# Replacements in a minibinder against a Rubritalea YqgE/AlgH family protein

The target was a YqgE/AlgH family protein from Rubritalea, or possibly one domain of it.

Target sequence: MQVPNNQVPEHKLSNNLLIADPSLLDGCFNRSVIFMLEHVPDQGSTGLILNHPTGKSVGQLISSDAFSKLAHLPVSYGGPVESDQLHFAIFEWTNNSLNCHTRISSEQAAAAMQQPGKLVRAFAGHSGWTPGQLHEELEKHAWVTDYSRQATLSHLLDENFWAESLQKISPFHHVLSLTPENPFLN

Starting binder sequence: LVEEAFQILRDYLPDDPDEAEEVVREFRRIVDRKARLLPGSPFSRALEEVYDRLAAYVEARQQ

Predicted structure:
């Protein structure tokens, strides 16, 4: 019996995770964990890469008093679509799912930073799939899917989030998580 | 890699011989898929070595 990569039925991918298979060497998605914002099989999908830091903070990218309370916030690379656009998101666990509130103002983001149970993130860009594209990638085993969990909030900033996410799936995925960043360099 | 990966899979093995053989077969399928996706990579070759050690371990345990 195979251990399935698809822990989440495809029609339930929204608010759940895509975890890059080690064989996925596409530059911006290598070793990525993606939070799926929306997946409508016939209409395409959007998501945010959670674990690719830009190395910059909001204050290093924007010199505005409106963002002064957010200046220290690290910026993550959310994906290649509109990658020159900075935006904020609030993650929280509600109604038995990890929810993400996008398109929020800097004032809303700053207020949320003071609220227990909410995690504010800054992203450059986002990820997108055309209709049918994600399905084909899943059929080619490019992604492992998994449910988000309440504990996901406390771990999504961890340096080892990709490897830890795979390790939770099965012993086989644990072995695969040992892949070096470039499997052709050992 | 090889030693660590082998220990992970060995510790996972069920006591039942038929179930243990199924684990070996499942890992074989994974190794074959990675060899196709990452041809010639040191990682693919390491997985082959892990498979050989796991298969030998299961065979020896059942004798």
């Amino acid at each position: 019996m195979q251990v399935p990569n698809n822990q989440v039925p495809e029609h339930k991918l929204s608010n759940n995770l895509l975890i890059a298979d080690p064989s996925l060497l596409d530059g911006c998605f290598n070793r990525s964990v993606i939070f799926m914002l929306e997946h409508v099989p016939d209409q395409g999908s959007t998501g945010l890469i959670l674990n690719h830091p830009t190395g910059k903070s909001v204050g290093q990218l924007i010199s505005s008093d409106a963002f002064s309370k957010l200046a220290h916030l690290p910026v993550s690379y959310g994906g290649p679509v509109e990658s020159d656009q900075l935006h904020f998101a609030i993650f929280e666990w509600t109604n038995n799912s990890l929810n993400c509130h996008t398109r929020i103002s800097s004032e809303q983001a700053a207020a949320a930073m003071q609220q227990p149970g909410k995690l504010v993130r800054a992203f450059a860009g986002h990820s997108g799939w055309t209709p049918g594209q994600l399905h084909e990638e899943l059929e080619k085993h490019a992604w492992v899917t998994d449910y988000s969990r309440q504990a996901t909030l406390s771990h999504l900033l961890d340096e080892n989030f990709w490897a830890e996410s795979l390790q939770k799936i099965s012993p086989f995925h644990h072995v695969l998580s040992l892949t070096p960043e470039n499997p052709f360099l050992n | 890699l090889v030693e660590e990966a082998f220990q992970i899979l060995r510790d996972y093995l069920p006591d039942d011989p038929d179930e243990a053989e199924e684990v070996v077969r499942e890992f074989r399928r994974i190794v074959d898929r990675k060899a196709r996706l990452l041809p010639g990579s040191p990682f693919s070759r390491a997985l082959e070595e892990v498979y050989d050690r796991l298969a030998a371990y299961v065979e020896a345990r059942q004798q």

Every structure and outcome here was computed, and no binding was measured.

## I8H, Y12I and L37H

This mutant combined I to H at position 8, Y to I at position 12 and L to H at position 37. In binder helix 1, I8 had rested against target P171, H174 and V175, and Y12 against P171 and F172. L37, in helix 2, had touched target S23.

The mutant came out far behind the starting design in the prediction, leaving that design as the incumbent. It could not be placed reliably on the target, and the individual effects could not be separated.

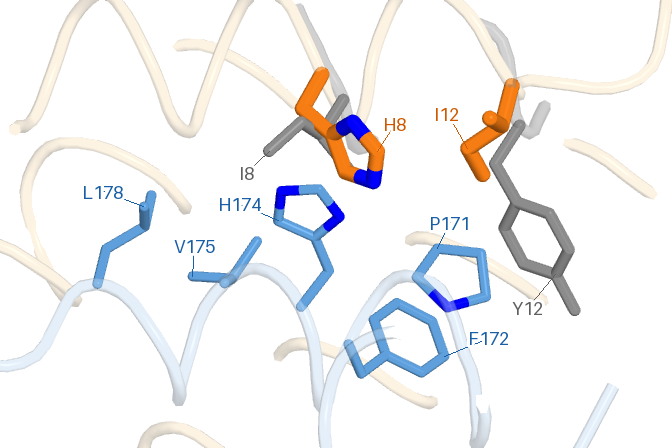
I8H and Y12I near target P171, F172, H174 and V175, with old side chains in gray, new ones in orange and target residues in blue. In every panel, a dashed line is a polar contact in that particular model; the text counts only contacts that most of the models share.

## R36E

The replacement was R to E at position 36, in helix 2, where the arginine had made no consistent contact with the target.

The score was essentially unchanged, and the incumbent stayed. The glutamate also lacked a steady partner, which probably made the charge reversal tolerable. Binder Y12 lost touch with target F172, and binder I30 with L176, at no evident cost.

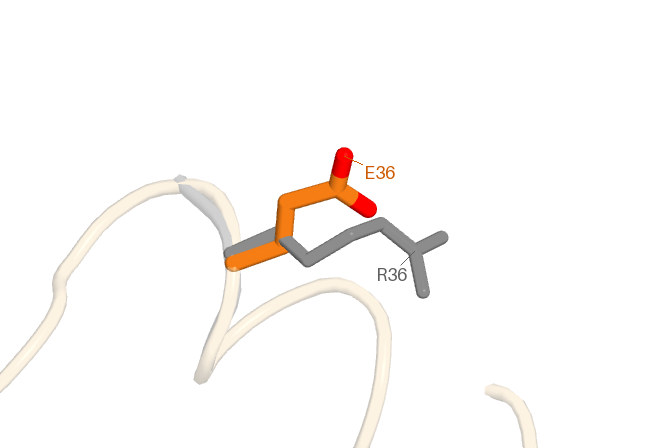
R36E, with no target residue near enough to draw.

## I8H

Here I to H at position 8 was made alone, removing the branched hydrocarbon that had met target P171, H174 and V175.

By the score, this mutant was far inferior to the incumbent. Histidine reached P171 and H174 but not V175, and binder Y12 slipped off F172. A flat, polar ring was probably a poor substitute for isoleucine against the valine's methyl groups.

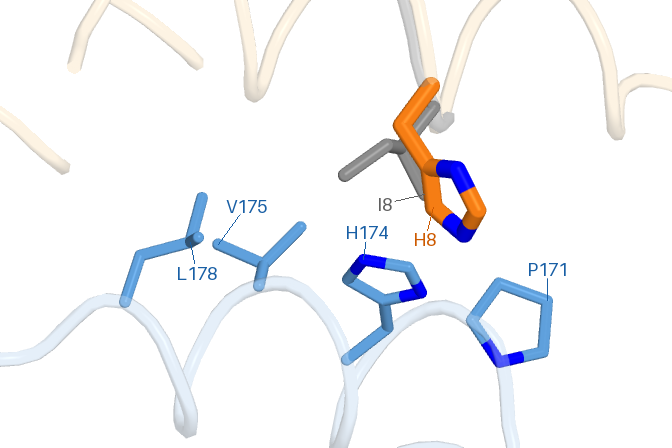
I8H beside target P171, H174, V175 and L178.

## I30K

Helix 2 received I to K at position 30. The isoleucine had lain against target F172 and L176.

The prediction put the mutant behind the incumbent. K30 retained F172 but gave up L176, and binder Y12 lost F172. Those contacts had also disappeared harmlessly with R36E, so the likelier cost was bringing a charged amine to a hydrophobic patch.

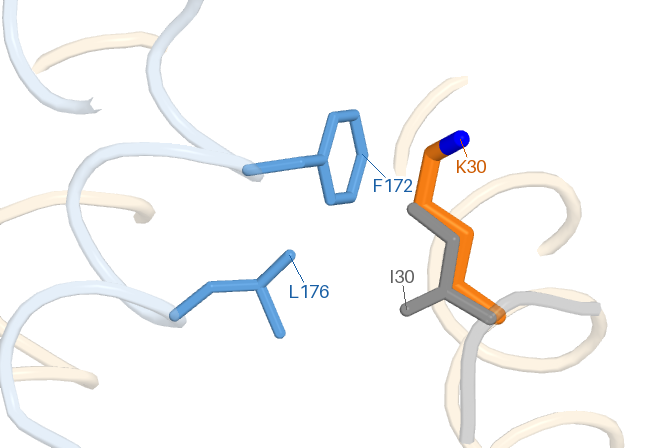
I30K next to target F172 and L176.

## F27Q

The next replacement, F to Q at position 27, removed a helix 2 ring that had leaned on target F172.

It came out far behind in the prediction. Glutamine still touched F172, but binder L9, Y12 and V23 all lost that residue, while V31 gained it and K34 added packing against target D21. A polar amide seemed to have disturbed the nonpolar cluster around the target's ring.

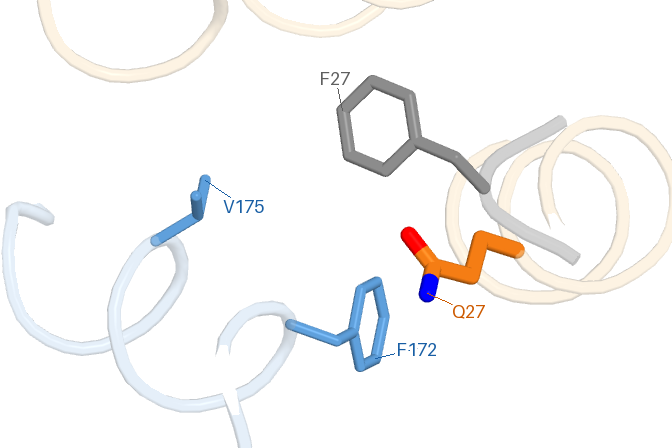
F27Q with target F172 and V175.

## L47R

In helix 3, the replacement was L to R at position 47. The leucine had only grazed target V175 and L176.

The mutant was far inferior by the score, and no dependable bound arrangement emerged. So light a contact did not explain the loss. Leucine may have supported the binder's own core, or the charged arginine may have been hard to accommodate beside those hydrophobic target residues.

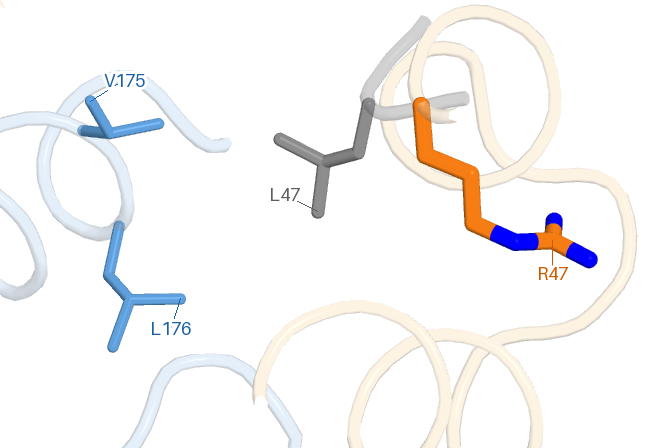
L47R near target V175 and L176.

## I8Q

This mutant carried I to Q at position 8, where isoleucine had covered target P171, H174 and V175.

It finished far behind the incumbent in the prediction. Glutamine touched and hydrogen-bonded to H174 but abandoned P171 and V175. Binder Y12 lost F172, and I30 and F43 lost L176, while binder P14 and E19 picked up target M1, and E26 picked up V3. The hydrogen bond apparently could not make up for the missing nonpolar fit.

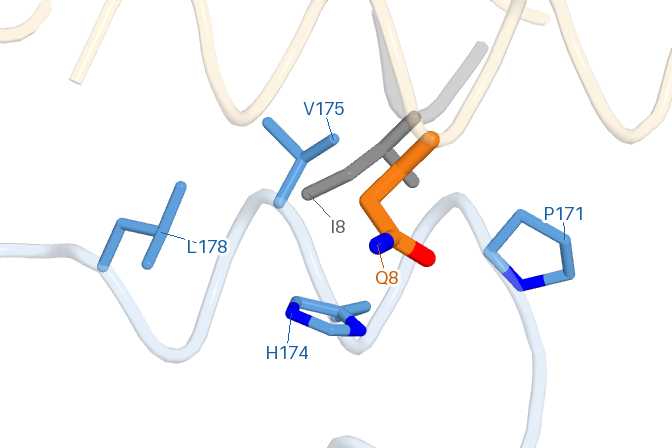
I8Q among target P171, H174, V175 and L178.

## L1M

At the binder's N-terminus, the replacement was L to M at position 1. The leucine had sat against target L178.

The mutant came out ahead in the prediction and became the incumbent. Methionine kept the L178 contact, and binder E22 newly touched the target's own M1. A flexible, unbranched side chain may have settled more easily there, although the contacts offered little explanation.

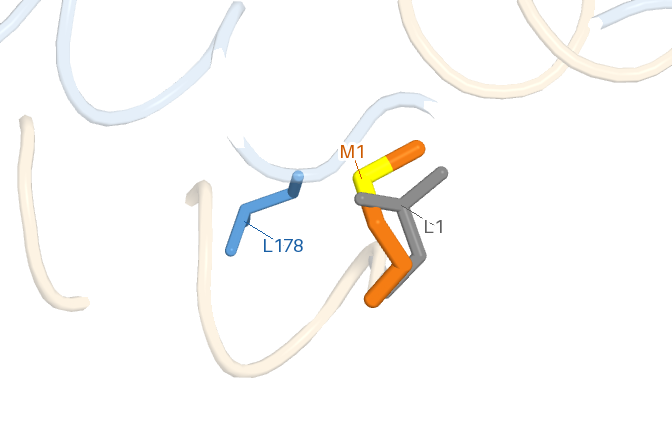
L1M beside target L178.

## K34H

On the L1M background came K to H at position 34, in helix 2. Lysine had formed a salt bridge with target D21 and rested on L176.

This mutant was superior by the score and took over as the incumbent. Histidine hydrogen-bonded to D21 and still met L176. A ring able to donate a hydrogen bond plausibly suited this boundary between an acid and a hydrophobic surface better than a long, mobile lysine.

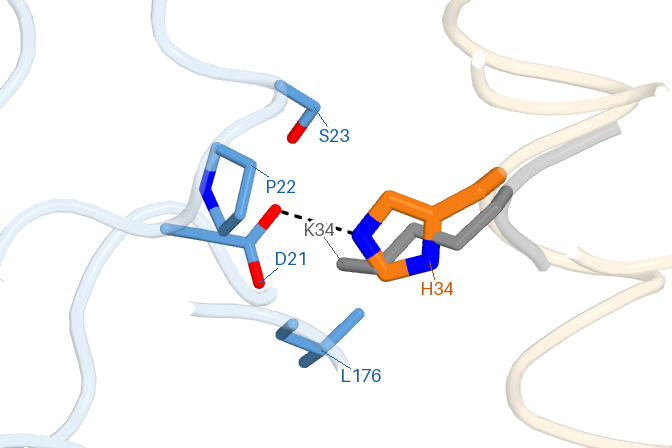
K34H with target D21, P22, S23 and L176.

## I8F

With I to F at position 8, an aromatic ring replaced the isoleucine that had contacted target P171, H174 and V175.

The prediction left it far behind the incumbent. Phenylalanine touched P171 and H174 but missed V175, and binder Y12 again lost F172. Hydrophobicity alone was evidently insufficient. Histidine, glutamine and phenylalanine had all failed to reach V175, suggesting that the site favored isoleucine's compact, branched shape.

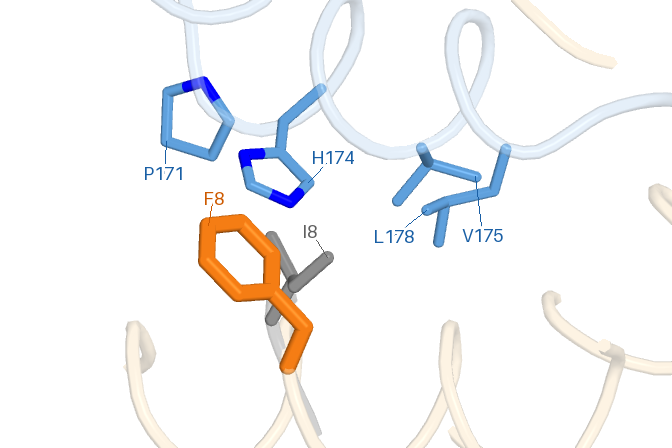
I8F against target P171, H174, V175 and L178.

## I8H with M1 and H34 in place

The replacement I to H at position 8 was repeated on the current incumbent, whose isoleucine still met target P171, H174 and V175.

The mutant was inferior by the score, though less severely than before. Once more, histidine kept P171 and H174 without V175, and binder Y12 lost F172. The replacements elsewhere had apparently not cured the poor local fit.

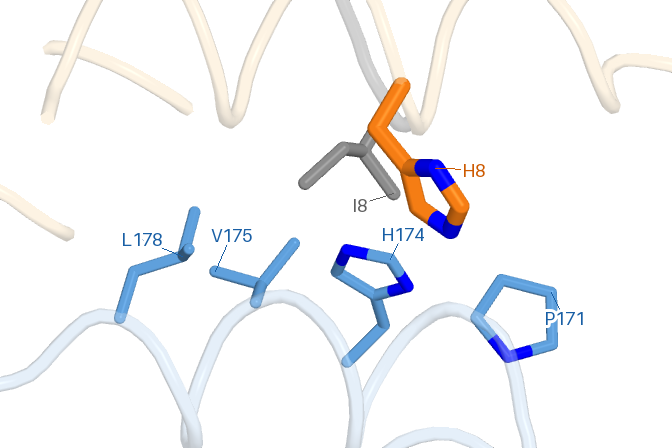
I8H alongside target P171, H174, V175 and L178.

## Y12N, E26Q and H34K

This mutant joined Y to N at position 12, E to Q at position 26 and H to K at position 34. Binder Y12 had touched target P171 and F172, and E26, in helix 2, had touched Q2 and F172. H34 had hydrogen-bonded to D21 and lain against L176.

The combination came out behind in the prediction and was dropped. N12 touched target M1 and P171 but not F172, Q26 kept only F172, and K34 restored the D21 salt bridge while retaining L176. Undoing the favorable K34H probably contributed, but the effects of the other replacements remained unresolved.

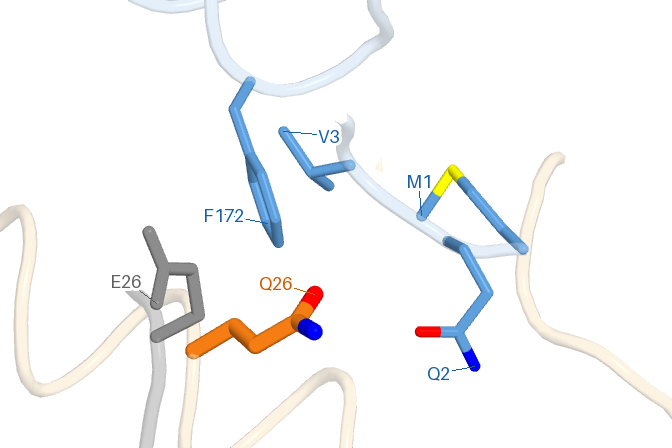
E26Q near target M1, Q2, V3 and F172.

## E4D

The replacement E to D at position 4 shortened a helix 1 side chain that had rested on target L178.

The mutant came out about level with the incumbent, which was kept. Aspartate only brushed L178, and binder E26 lost target Q2. This packing seemed to contribute little.

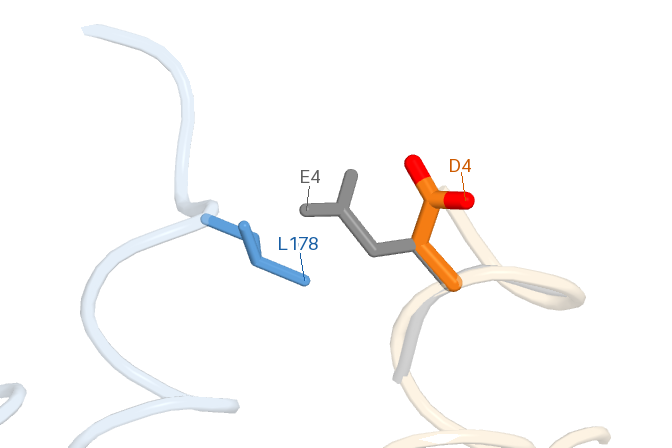
E4D next to target L178.

## F27M, H34Y and P42A

These replacements were F to M at position 27, H to Y at position 34 and P to A at position 42. In the incumbent, F27 had touched target F172 and V175, and H34 had hydrogen-bonded to D21 and met L176. P42, at the start of helix 3, had made only glancing contact with target P183.

The mutant came out ahead in the prediction, and all its replacements passed into the new incumbent. M27 kept F172 but not V175. Y34 preserved the D21 hydrogen bond and the L176 contact, and also packed against D21. A42 formed a backbone-to-backbone hydrogen bond with P183, while binder L38 lost target L25.

Each had a plausible rationale. Methionine, unlike glutamine, kept position 27 nonpolar; tyrosine offered a larger hydrogen-bonding ring; and alanine supplied the backbone NH that proline lacks. None was tested alone, so the credit belonged to the set.

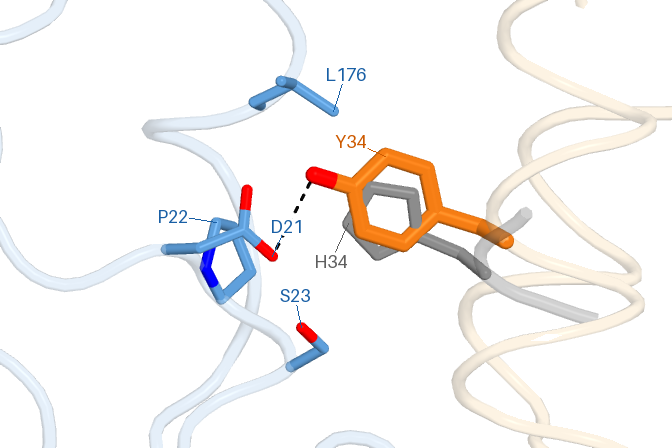
H34Y with target D21, P22, S23 and L176.

## L9E

Helix 1 received L to E at position 9. The leucine had nestled against target P171, F172 and V175.

By the score, the mutant was far inferior to the incumbent. Glutamate held only V175. Binder Y12 and V23 lost F172, and E26 lost its hydrogen bond to the backbone of target V3. A carboxylate in this hydrophobic cluster was probably costly to strip of water and disruptive to its neighbors.

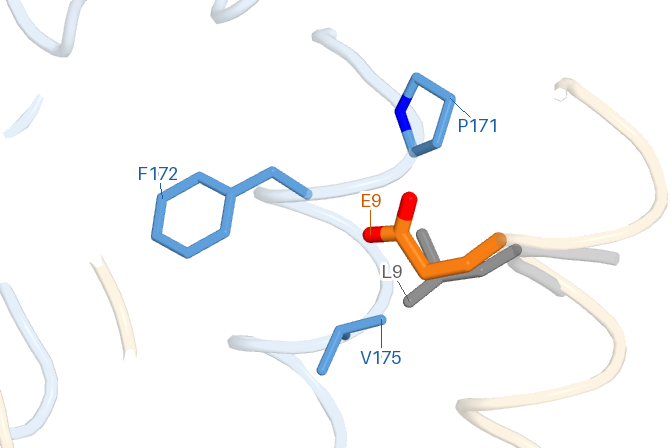
L9E among target P171, F172 and V175.

## E26Y

The replacement was E to Y at position 26. Glutamate had touched target Q2 and F172 and hydrogen-bonded to the backbone of V3.

The prediction showed no real difference, so the incumbent remained. Tyrosine kept the V3 hydrogen bond and the F172 contact, but neither it nor binder R29 still packed against Q2. The position seemed able to take either side chain.

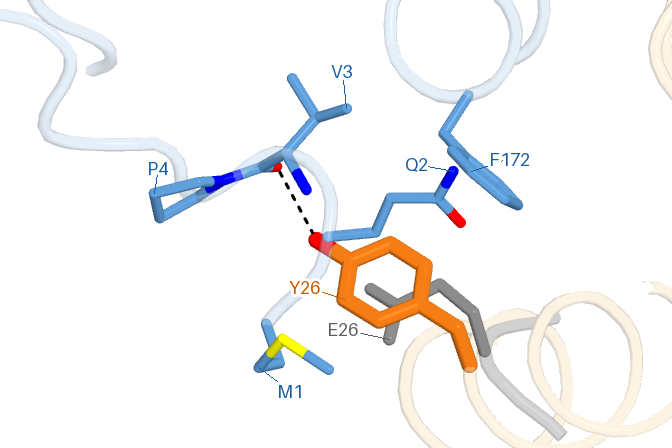
E26Y beside target M1, Q2, V3, P4 and F172.

## The resulting design

The best design carried L1M, F27M, Y34 in place of the original lysine, and P42A. It came out far ahead of the start in the prediction, with a confidently modelled interface.

Final binder sequence: MVEEAFQILRDYLPDDPDEAEEVVREMRRIVDRYARLLPGSAFSRALEEVYDRLAAYVEARQQ

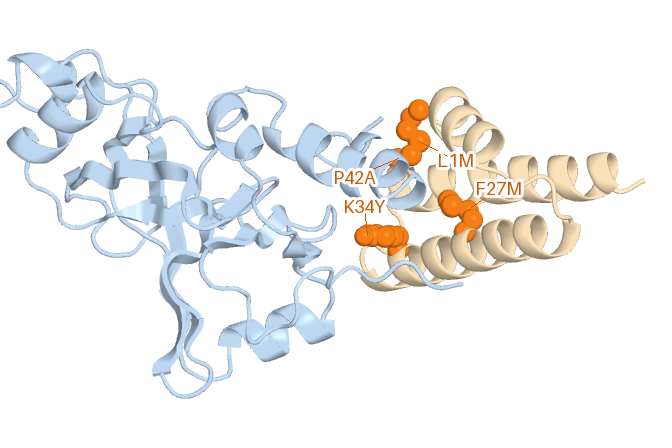
The final complex, with the target in pale blue, the binder in pale orange and side chains that differ from the start as orange spheres.

## What the target wanted from a binder

The predictions favored close nonpolar packing on the target's helical patch of P171, F172, V175 and L176. They preferred isoleucine at binder position 8, leucine at 9 and hydrophobic side chains at 27 and 30, with Y12 and V23 completing the surroundings of F172. Leucine at 47 was also worth keeping, despite its slight contact.

At position 34, they favored a ring that could hydrogen-bond to target D21 while covering L176. In the best model, binder A42 and F43 made backbone hydrogen bonds to target P183, and L38 and S41 lay against F184. Methionine was preferred to leucine at position 1, although it was not among the final interface contacts. Positions 4, 26 and 36 tolerated the replacements tried.

The predictions argued against polar or charged side chains at 8, 9, 27, 30 and 47, and against an aromatic ring at 8, even a wholly hydrophobic one.